The target is Zinc-ribbon domain-containing protein.

Target sequence: MAYTGQRKWYTKELLEICIDDMEVTGEKFTGVQKKGLDFTNFKIPCYVEGVKVGYGIRYFFRCYKCGERISKIYTMPNPTKDNITGCRHCLELNYISQQATKTQMDYEAHLLYRYGRMLDPNFKLDTITHTPCPWKPKNMHYKTYEKIKSKYEMAQLKAQKKFIAMVGTLLKRTGN

Starting minibinder sequence: NIERIRQLKREAQRQLREEKRRRVRRILETSSGEDRERELAFVAELFRLFRRALNILFDQLIAAAQ

Structure prediction before any mutation:
Amino acid sequence: MAYTGQRKWYTKELLEICIDDMEVTGEKFTGVQKKGLDFTNFKIPCYVEGVKVGYGIRYFFRCYKCGERISKIYTMPNPTKDNITGCRHCLELNYISQQATKTQMDYEAHLLYRYGRMLDPNFKLDTITHTPCPWKPKNMHYKTYEKIKSKYEMAQLKAQKKFIAMVGTLLKRTGN
Amino acid sequence: NIERIRQLKREAQRQLREEKRRRVRRILETSSGEDRERELAFVAELFRLFRRALNILFDQLIAAAQ
């Protein structure tokens, strides 16, 4: 029976790395390059963007999954060579998705709540399979809304597929 | 026939309750403190959503058989 060590990482115990605390070595560059975060005995890949500002270059991280330009990147608190880096939200979602099965809809439920609440702060699911995506809020650009709606609908379709599989499993148990 | 559909609904509901109990037991065995409370609340919400979807599905099947 495993104690809760690894499951705590998604609860606030991630290692935070700020770009301002890093020395970006080598020739200065603009645009995105893949770099190594150096640990004692290994490196973990990360993405660094150089942006020309005035007389110099300012560096940022780019999240591996969503591509967001960020000053802080995250990994496991005791990292190994097999760990990844990214923004906090994408690491948490990646961990949940790696634990998902064909019938466990935890990941899809998290996505539906995340995207639904971006559109409506009072959003609440009624069913995992058929709660409609909220309408566009008044202060959001149409292109931004369509991107979020697309992600919501993708998660809903996956939830519908997994729900059907779950019901099929339950009915097989009763069919004996 | 309608009675068989009702029997399947009752058994699916029973299996769903049992699955929830297994998830809760695992959480109690593997977590504590604030993390446990958060996981238990999420499981409660998740199974509420499953129960709603299941009931809607079977009520639609019963209505279609009438």
């Amino acid at each position: 029976m495993a104690y809760t060590g690894q499951r705590k990482w998604y609860t606030k115990e991630l290692l935070e790395i700020c770009i301002d605390d890093m020395e970006v070595t080598g020739e200065k560059f603009t645009g995105v390059q893949k770099k190594g975060l150096d640990f004692t005995n290994f490196k973990i890949p990360c993405y660094v963007e150089g942006v020309k500002v005035g007389y110099g270059i300012r560096y940022f991280f780019r999240c591996y999954k969503c591509g967001e330009r960020i000053s802080k990147i995250y990994t496991m608190p005791n990292p190994t060579k097999d760990n990844i880096t990214g923004c906090r939200h994408c690491l948490e979602l990646n961990y949940i998705s790696q634990q998902a099965t064909k019938t466990q809809m935890d990941y899809e439920a998290h996505l539906l709540y995340r995207y639904g609440r971006m559109l409506d702060p009072n959003f609440k699911l009624d069913t995992i399979t058929h709660t409609p995506c909220p309408w566009k809020p008044k202060n959001m650009h149409y292109k931004t809304y369509e991107k979020i709606k697309s992600k919501y609908e993708m998660a809903q379709l996956k939830a519908q597929k997994k729900f059907i599989a779950m019901v099929g499993t339950l009915l097989k148990r009763t069919g004996n | 026939n309608i009675e068989r559909i009702r029997q399947l609904k009752r058994e699916a509901q029973r299996q769903l309750r049992e699955e929830k109990r297994r998830r809760v037991r695992r959480i109690l065995e593997t977590s504590s403190g604030e993390d446990r409370e958060r996981e238990l609340a999420f499981v409660a919400e998740l199974f509420r959503l499953f129960r709603r979807a299941l009931n809607i599905l079977f009520d639609q099947l019963i209505a279609a058989a009438q």

Every structure here is computed rather than measured, as is every verdict on whether an edit strengthens binding, weakens it or leaves it unchanged.

## Round 1: L16V and R48E

The binder receives L16V in helix 1 and R48E in helix 2, and the predicted effect is neutral. Leu16 rests against target Met166, a contact the shorter valine does not hold. Arg48 hydrogen bonds to the backbone of target Leu125 but lies near another positive charge, target Lys124. Glutamate removes both the repulsion and the bond. Meanwhile, binder Leu46 meets target Asp106, and binder Arg52 bonds to the backbone of target Asp126, so gains and losses may cancel. The starting design remains the parent, the design on which the next edits are made.

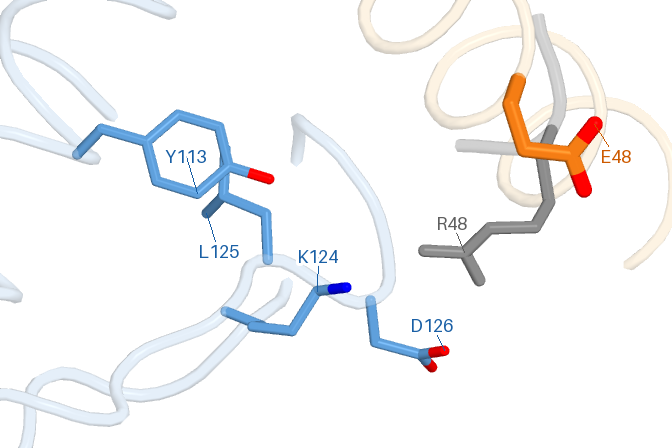
R48E with target Tyr113, Lys124, Leu125 and Asp126, showing the old side chain in gray, the new one in orange and the target's residues in blue. Throughout, dashed lines are the polar contacts of just the one model drawn; the text follows the consensus of the predictions, so the two can differ.

## Round 2: L49A

L49A, in helix 2, is predicted to be advantageous. Leu49 lies along a target loop, touching Leu125, Asp126, Thr127 and Ile128. Alanine gives up Asp126, but the binder shifts and its backbone at this position hydrogen bonds to that of target Ile128. Binder Phe50 trades target Ile128 for Phe163, while binder Arg52 settles against target Asp126 and Thr127. The smaller side chain probably lets the two main chains approach each other. This design becomes the parent.

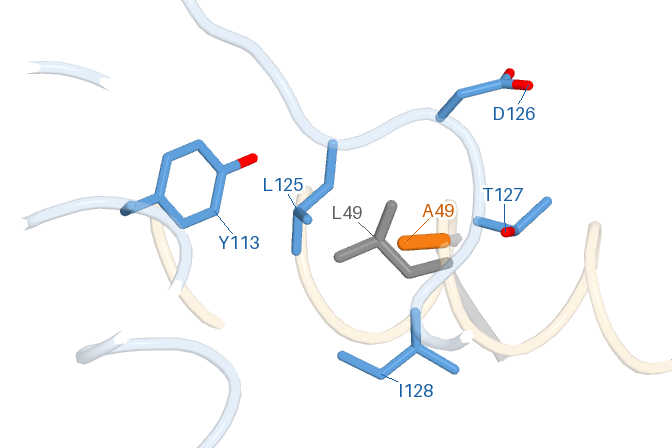
L49A beside target Tyr113 and the stretch from Leu125 to Ile128.

## Round 3: E11I and A53D

Combining E11I in helix 1 with A53D in helix 2 has a negative predicted effect. Position 11 touches target Thr174 before and after. Ala53 touches only target Phe163, whereas aspartate also reaches Thr127 and Thr129, hydrogen bonding to the Thr129 side chain and the backbones of Ile128 and Thr129. Binder Leu46 and Phe50 gain contact with target Ile128, but binder Ala49 loses its backbone bond to that residue.

An aspartate pays to shed water as it enters an interface, and new bonds may not cover the cost if an existing one breaks. Neither edit is tested alone, however, and the parent is kept.

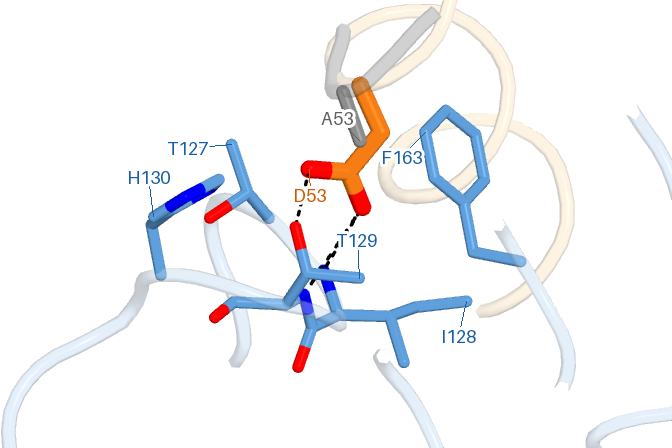
A53D among target Thr127, Ile128, Thr129, His130 and Phe163.

## Round 4: A12V and T30W

The helix 1 edits A12V and T30W are together predicted to be damaging. Ala12 only grazes target Leu170, and valine makes fuller hydrophobic contact with it. Thr30 has a backbone hydrogen bond with target Lys12, while the bulky tryptophan finds no lasting partner. That loss may outweigh the added packing, though valine could also be contributing to the decline. Both edits are dropped.

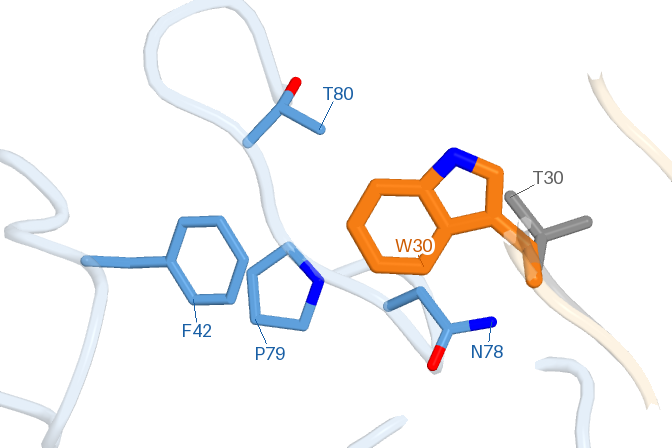
T30W, with the old binder laid onto the new pose, and the target's Phe42, Asn78, Pro79 and Thr80.

## Round 5: A49L, F50L and A53D

Helix 2 takes A49L, F50L and A53D at once, and the predicted effect is positive. The restored Leu49 lies against target Leu125, Asp126 and Thr127, without alanine's backbone bond to Ile128. Leu50 keeps the hydrophobic partners of Phe50: target Met105, Phe163 and Met166. Asp53 again bonds to the Thr129 side chain and the Ile128 and Thr129 backbones of the target, and binder Leu16 gains contact with target Met166.

A53D has now appeared in both a losing and a winning combination, which suggests that its surroundings matter. The leucines may seat the helix in a way that suits aspartate, but the credit cannot be divided. All three edits enter the new parent.

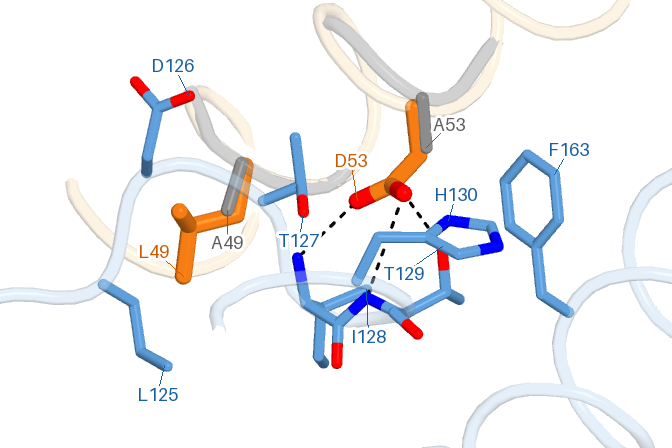
A53D and A49L with target Leu125 through His130 and Phe163.

## Round 6: E11I and R52N

E11I returns alongside R52N in helix 2, a pairing predicted to be advantageous. In this parent Glu11 merely brushes target Leu171 and Thr174, and isoleucine gives Leu171 a nonpolar partner. Arg52 leans on target Asp126 and Thr127 and forms a salt bridge with Asp126. Asparagine replaces these contacts with a hydrogen bond to the Asp126 backbone. Binder Arg48 also comes close to the like charge of target Lys124.

Salt bridges exposed to water often contribute little, which may be why this one can be spared. Either edit could be driving the gain, and both are carried forward.

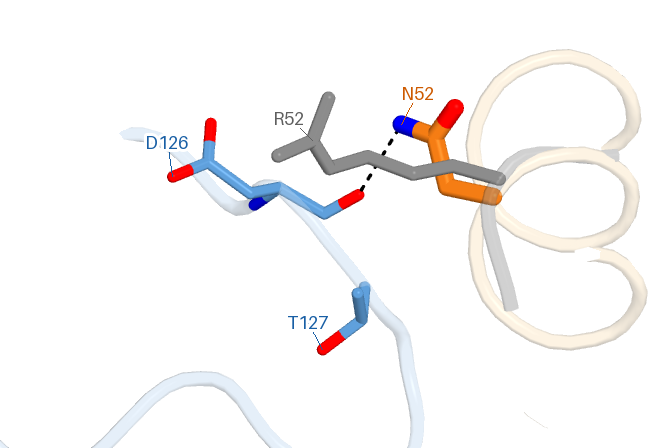
R52N next to target Asp126 and Thr127.

## Round 7: E45Y and L57V

For E45Y and L57V, both in helix 2, the predicted effect is strongly negative. Glu45 touches and hydrogen bonds to target Tyr113. Tyrosine spreads across target Tyr3, Tyr113 and Leu125 but lacks that bond. Leu57 spans target Phe163 and Val167, while valine reaches only Phe163.

The binder shifts, bringing its Glu37 against target Met1. Its Arg48 loses the bond to the target Leu125 backbone, although its Arg38 and Arg48 escape nearby positive charges. Lost hydrogen bonding and thinner packing at position 57 are both plausible causes. The parent stands.

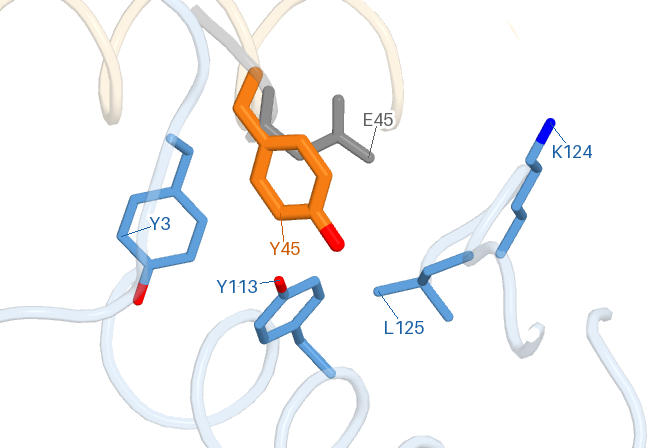
E45Y with target Tyr3, Tyr113, Lys124 and Leu125.

## Round 8: Q15G and E45D

Q15G in helix 1 and E45D in helix 2 have a positive predicted effect. Gln15 rests on target Leu170, which glycine scarcely reaches. Asp45 preserves glutamate's contact and hydrogen bond with target Tyr113 and adds a salt bridge to target Lys124. The shorter acid seems to place its charge where it can serve both partners. Since glycine loses contact and generally destabilizes helices, E45D is the likelier source of the gain, though it is not tested alone. Both edits pass into the parent.

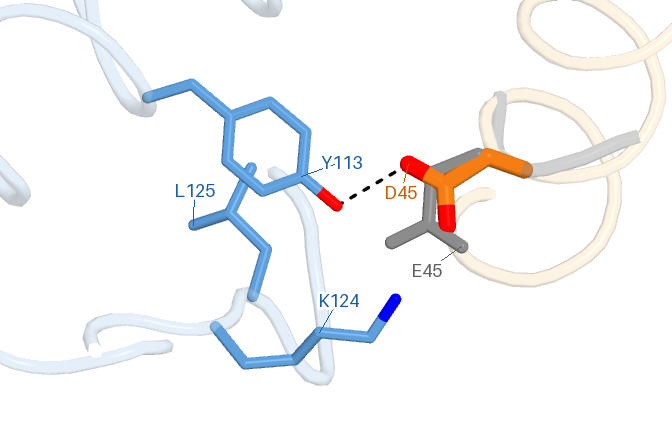
E45D beside target Tyr113, Lys124 and Leu125.

## Round 9: R38H, D45E and D53F

Together, the helix 2 edits R38H, D45E and D53F are predicted to be severely damaging. The complex cannot be modelled reliably, so only the parent's contacts offer clues. Arg38 has no stable partner on the target, and D45E restores the glutamate that earlier parents carried without a bridge to target Lys124. Asp53, by now hydrogen bonded to target His130 as well as Ile128 and Thr129, gives way to a large ring that cannot make such bonds. This makes D53F the main suspect. None of the edits is kept.

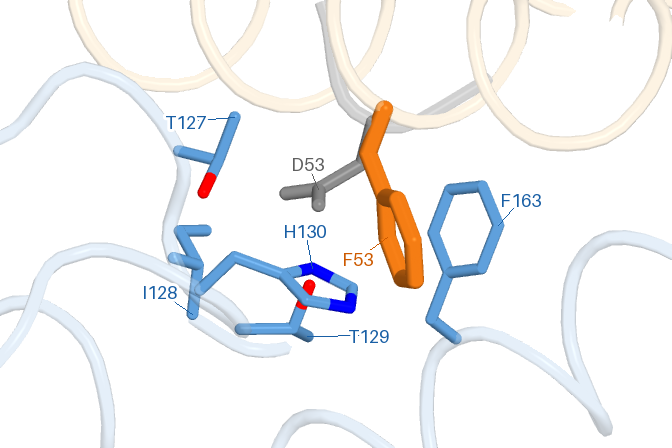
D53F with target Thr127 through His130 and Phe163.

## Round 10: D35N and D45G

The predicted effect of D35N and D45G, both in helix 2, is negative. Asp35 lies against target Lys12, whereas asparagine only skims target Lys8. Gly45 forfeits the hydrogen bond to target Tyr113 and the bridge to Lys124, leaving a faint touch on Tyr3. Binder Phe42 loses target Ala109, and binder Arg48 meets target Met1 while losing its bond to the Leu125 backbone. Removing the side chain at 45 probably loosens this region, though D35N may share the blame. The parent is unchanged.

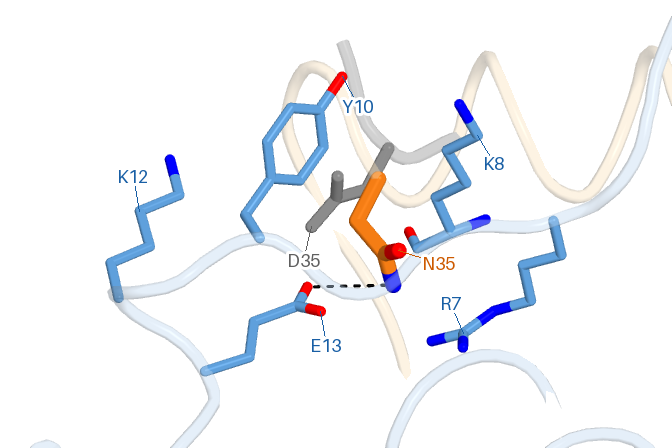
D35N near target Arg7, Lys8, Tyr10, Lys12 and Glu13.

## Round 11: R38K and L54M

R38K and L54M in helix 2 are predicted to be tolerated, with no clear gain. Neither arginine nor lysine at 38 holds on to the target. Leu54 touches target Phe163, and the longer methionine also reaches Val167. The extra contact brings no evident benefit, perhaps because a flexible side chain costs more to hold still. The parent keeps Arg38 and Leu54.

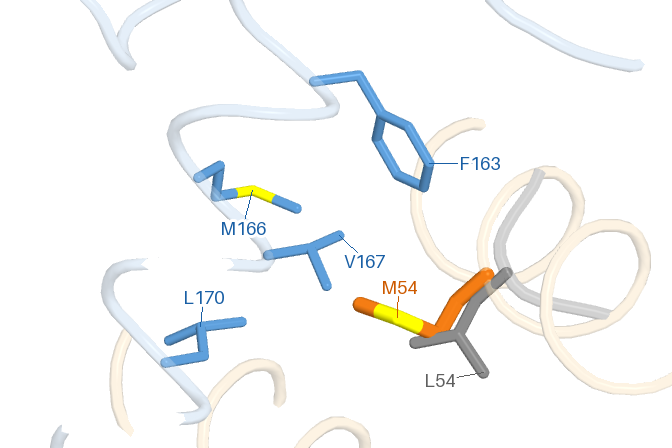
L54M with target Phe163, Met166, Val167 and Leu170.

## Round 12: D35R and L49N

With D35R and L49N in helix 2, the predicted effect is neutral. Arginine at 35 loses aspartate's contact with target Lys12. Asn49 retains leucine's partners on the target loop, adds Ile128 and hydrogen bonds to the backbones of Asp126 and Thr127. Binder Leu46 and Leu50 also reach target Ile128, but binder Asp53 loses its bond to target His130. Available backbone groups seem to let a polar residue fit at 49, with the losses possibly offsetting the gains. Neither edit is adopted.

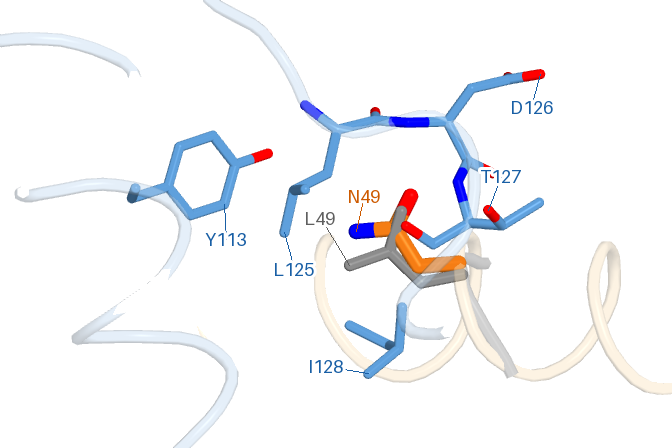
L49N alongside target Tyr113 and Leu125 through Ile128.

## Round 13: E29H

The single helix 1 edit E29H is predicted to be tolerated, leaving binding about the same. Neither glutamate nor histidine makes a persistent contact with the target, so the change in charge and shape probably has little to act on. The parent retains Glu29.

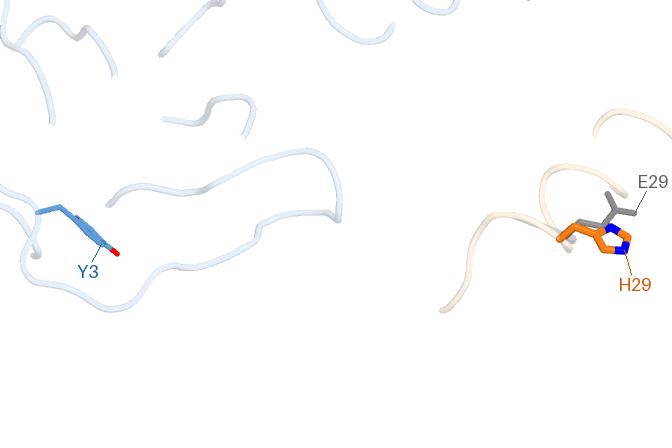
E29H shown with target Tyr3.

## Round 14: L8N, D53E and L57P

L8N in helix 1, with D53E and L57P in helix 2, has a strongly negative predicted effect. Asn8 still touches target Leu171, though an amide is a poorer match for it than leucine. Glu53 keeps aspartate's contacts except the bond to target His130. Pro57 loses hold of target Phe163 and Val167. The binder also moves, and its Glu19 loses a salt bridge to target Arg173.

Proline lacks the backbone NH that a helix uses for hydrogen bonding, so L57P is a likely cause, though the other edits may contribute. All three are discarded.

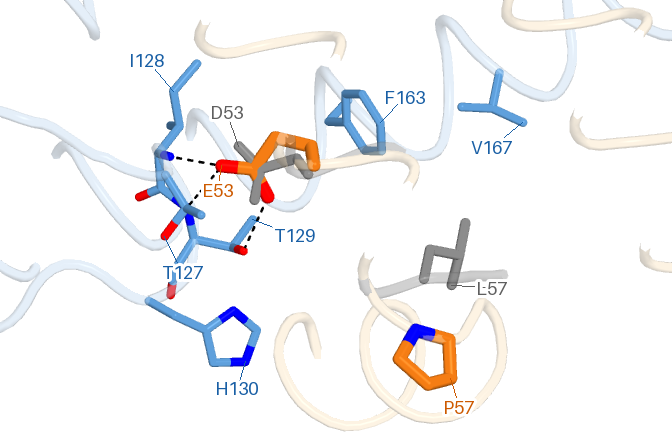
D53E and L57P with target Thr127 through His130, Phe163 and Val167.

## Round 15: R26S

R26S, in helix 1, is neutral in its predicted effect. Arg26 makes only glancing contact with target Met1, and serine has no regular partner, so there appears to be little to lose. The edit is not retained.

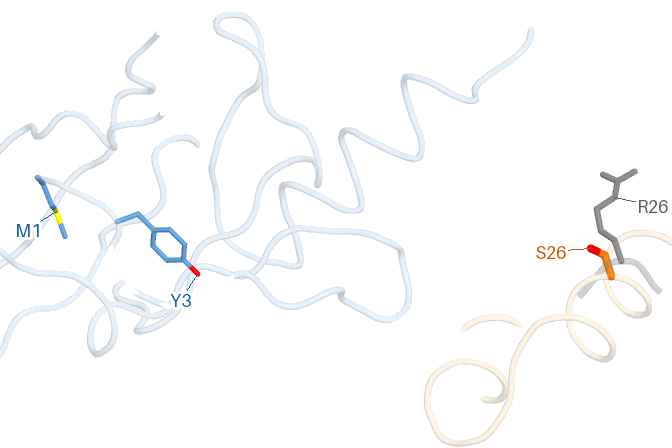
R26S with target Met1 and Tyr3.

## The final design

The best design is the parent from round 8, which is predicted to bind far better than the start. It carries E11I, Q15G, E45D, F50L, R52N and A53D, with position 49 back at leucine.

Final sequence: NIERIRQLKRIAQRGLREEKRRRVRRILETSSGEDRERELAFVADLFRLLRNDLNILFDQLIAAAQ

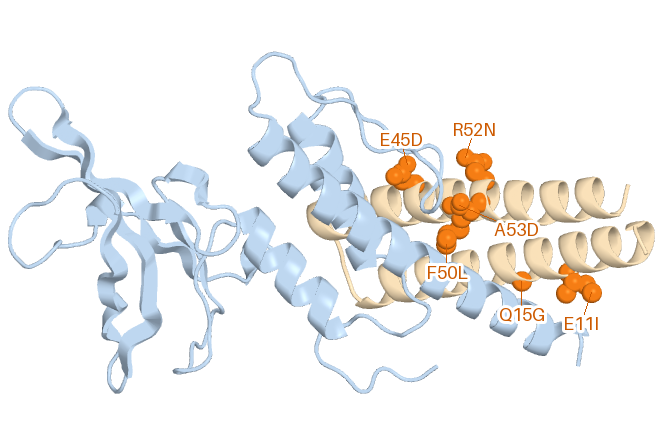
The whole final complex, with the target in pale blue, the binder in pale orange and the side chains that differ from the start as orange spheres.

## What this target wants from a binder

Along the target loop from Lys124 to His130, the predictions favor short polar side chains. Binder Asp45 links target Tyr113 and Lys124, binder Asn52 bonds to the target's Asp126 backbone, and binder Asp53 engages target Ile128, Thr129 and His130. Each arrives with other edits, so its individual worth is inferred, and Asp53 appears to depend on context. Binder position 49 is more permissive, accommodating leucine, alanine or asparagine in the settings tried.

Against the target helix from Phe163 to Thr174, the predictions favor aliphatic side chains: binder Leu8, Ile11 and Leu16 from helix 1, and Leu50, Leu54 and Leu57 from helix 2. Binder Phe58 adds a ring against target Val167, and binder Phe42 covers target Asp106, Ala109 and His110. Salt bridges join binder Glu19 to target Arg173 and binder Arg23 to target Asp106.

The predictions disfavor combinations that put tyrosine or glycine at binder position 45, phenylalanine at 53, or valine or proline at 57, as well as the pairing of Val12 with Trp30. Edits at 26 and 29, which hardly engage the target, make little difference. Added contact alone is a poor guide, since several designs gain partners and fare no better.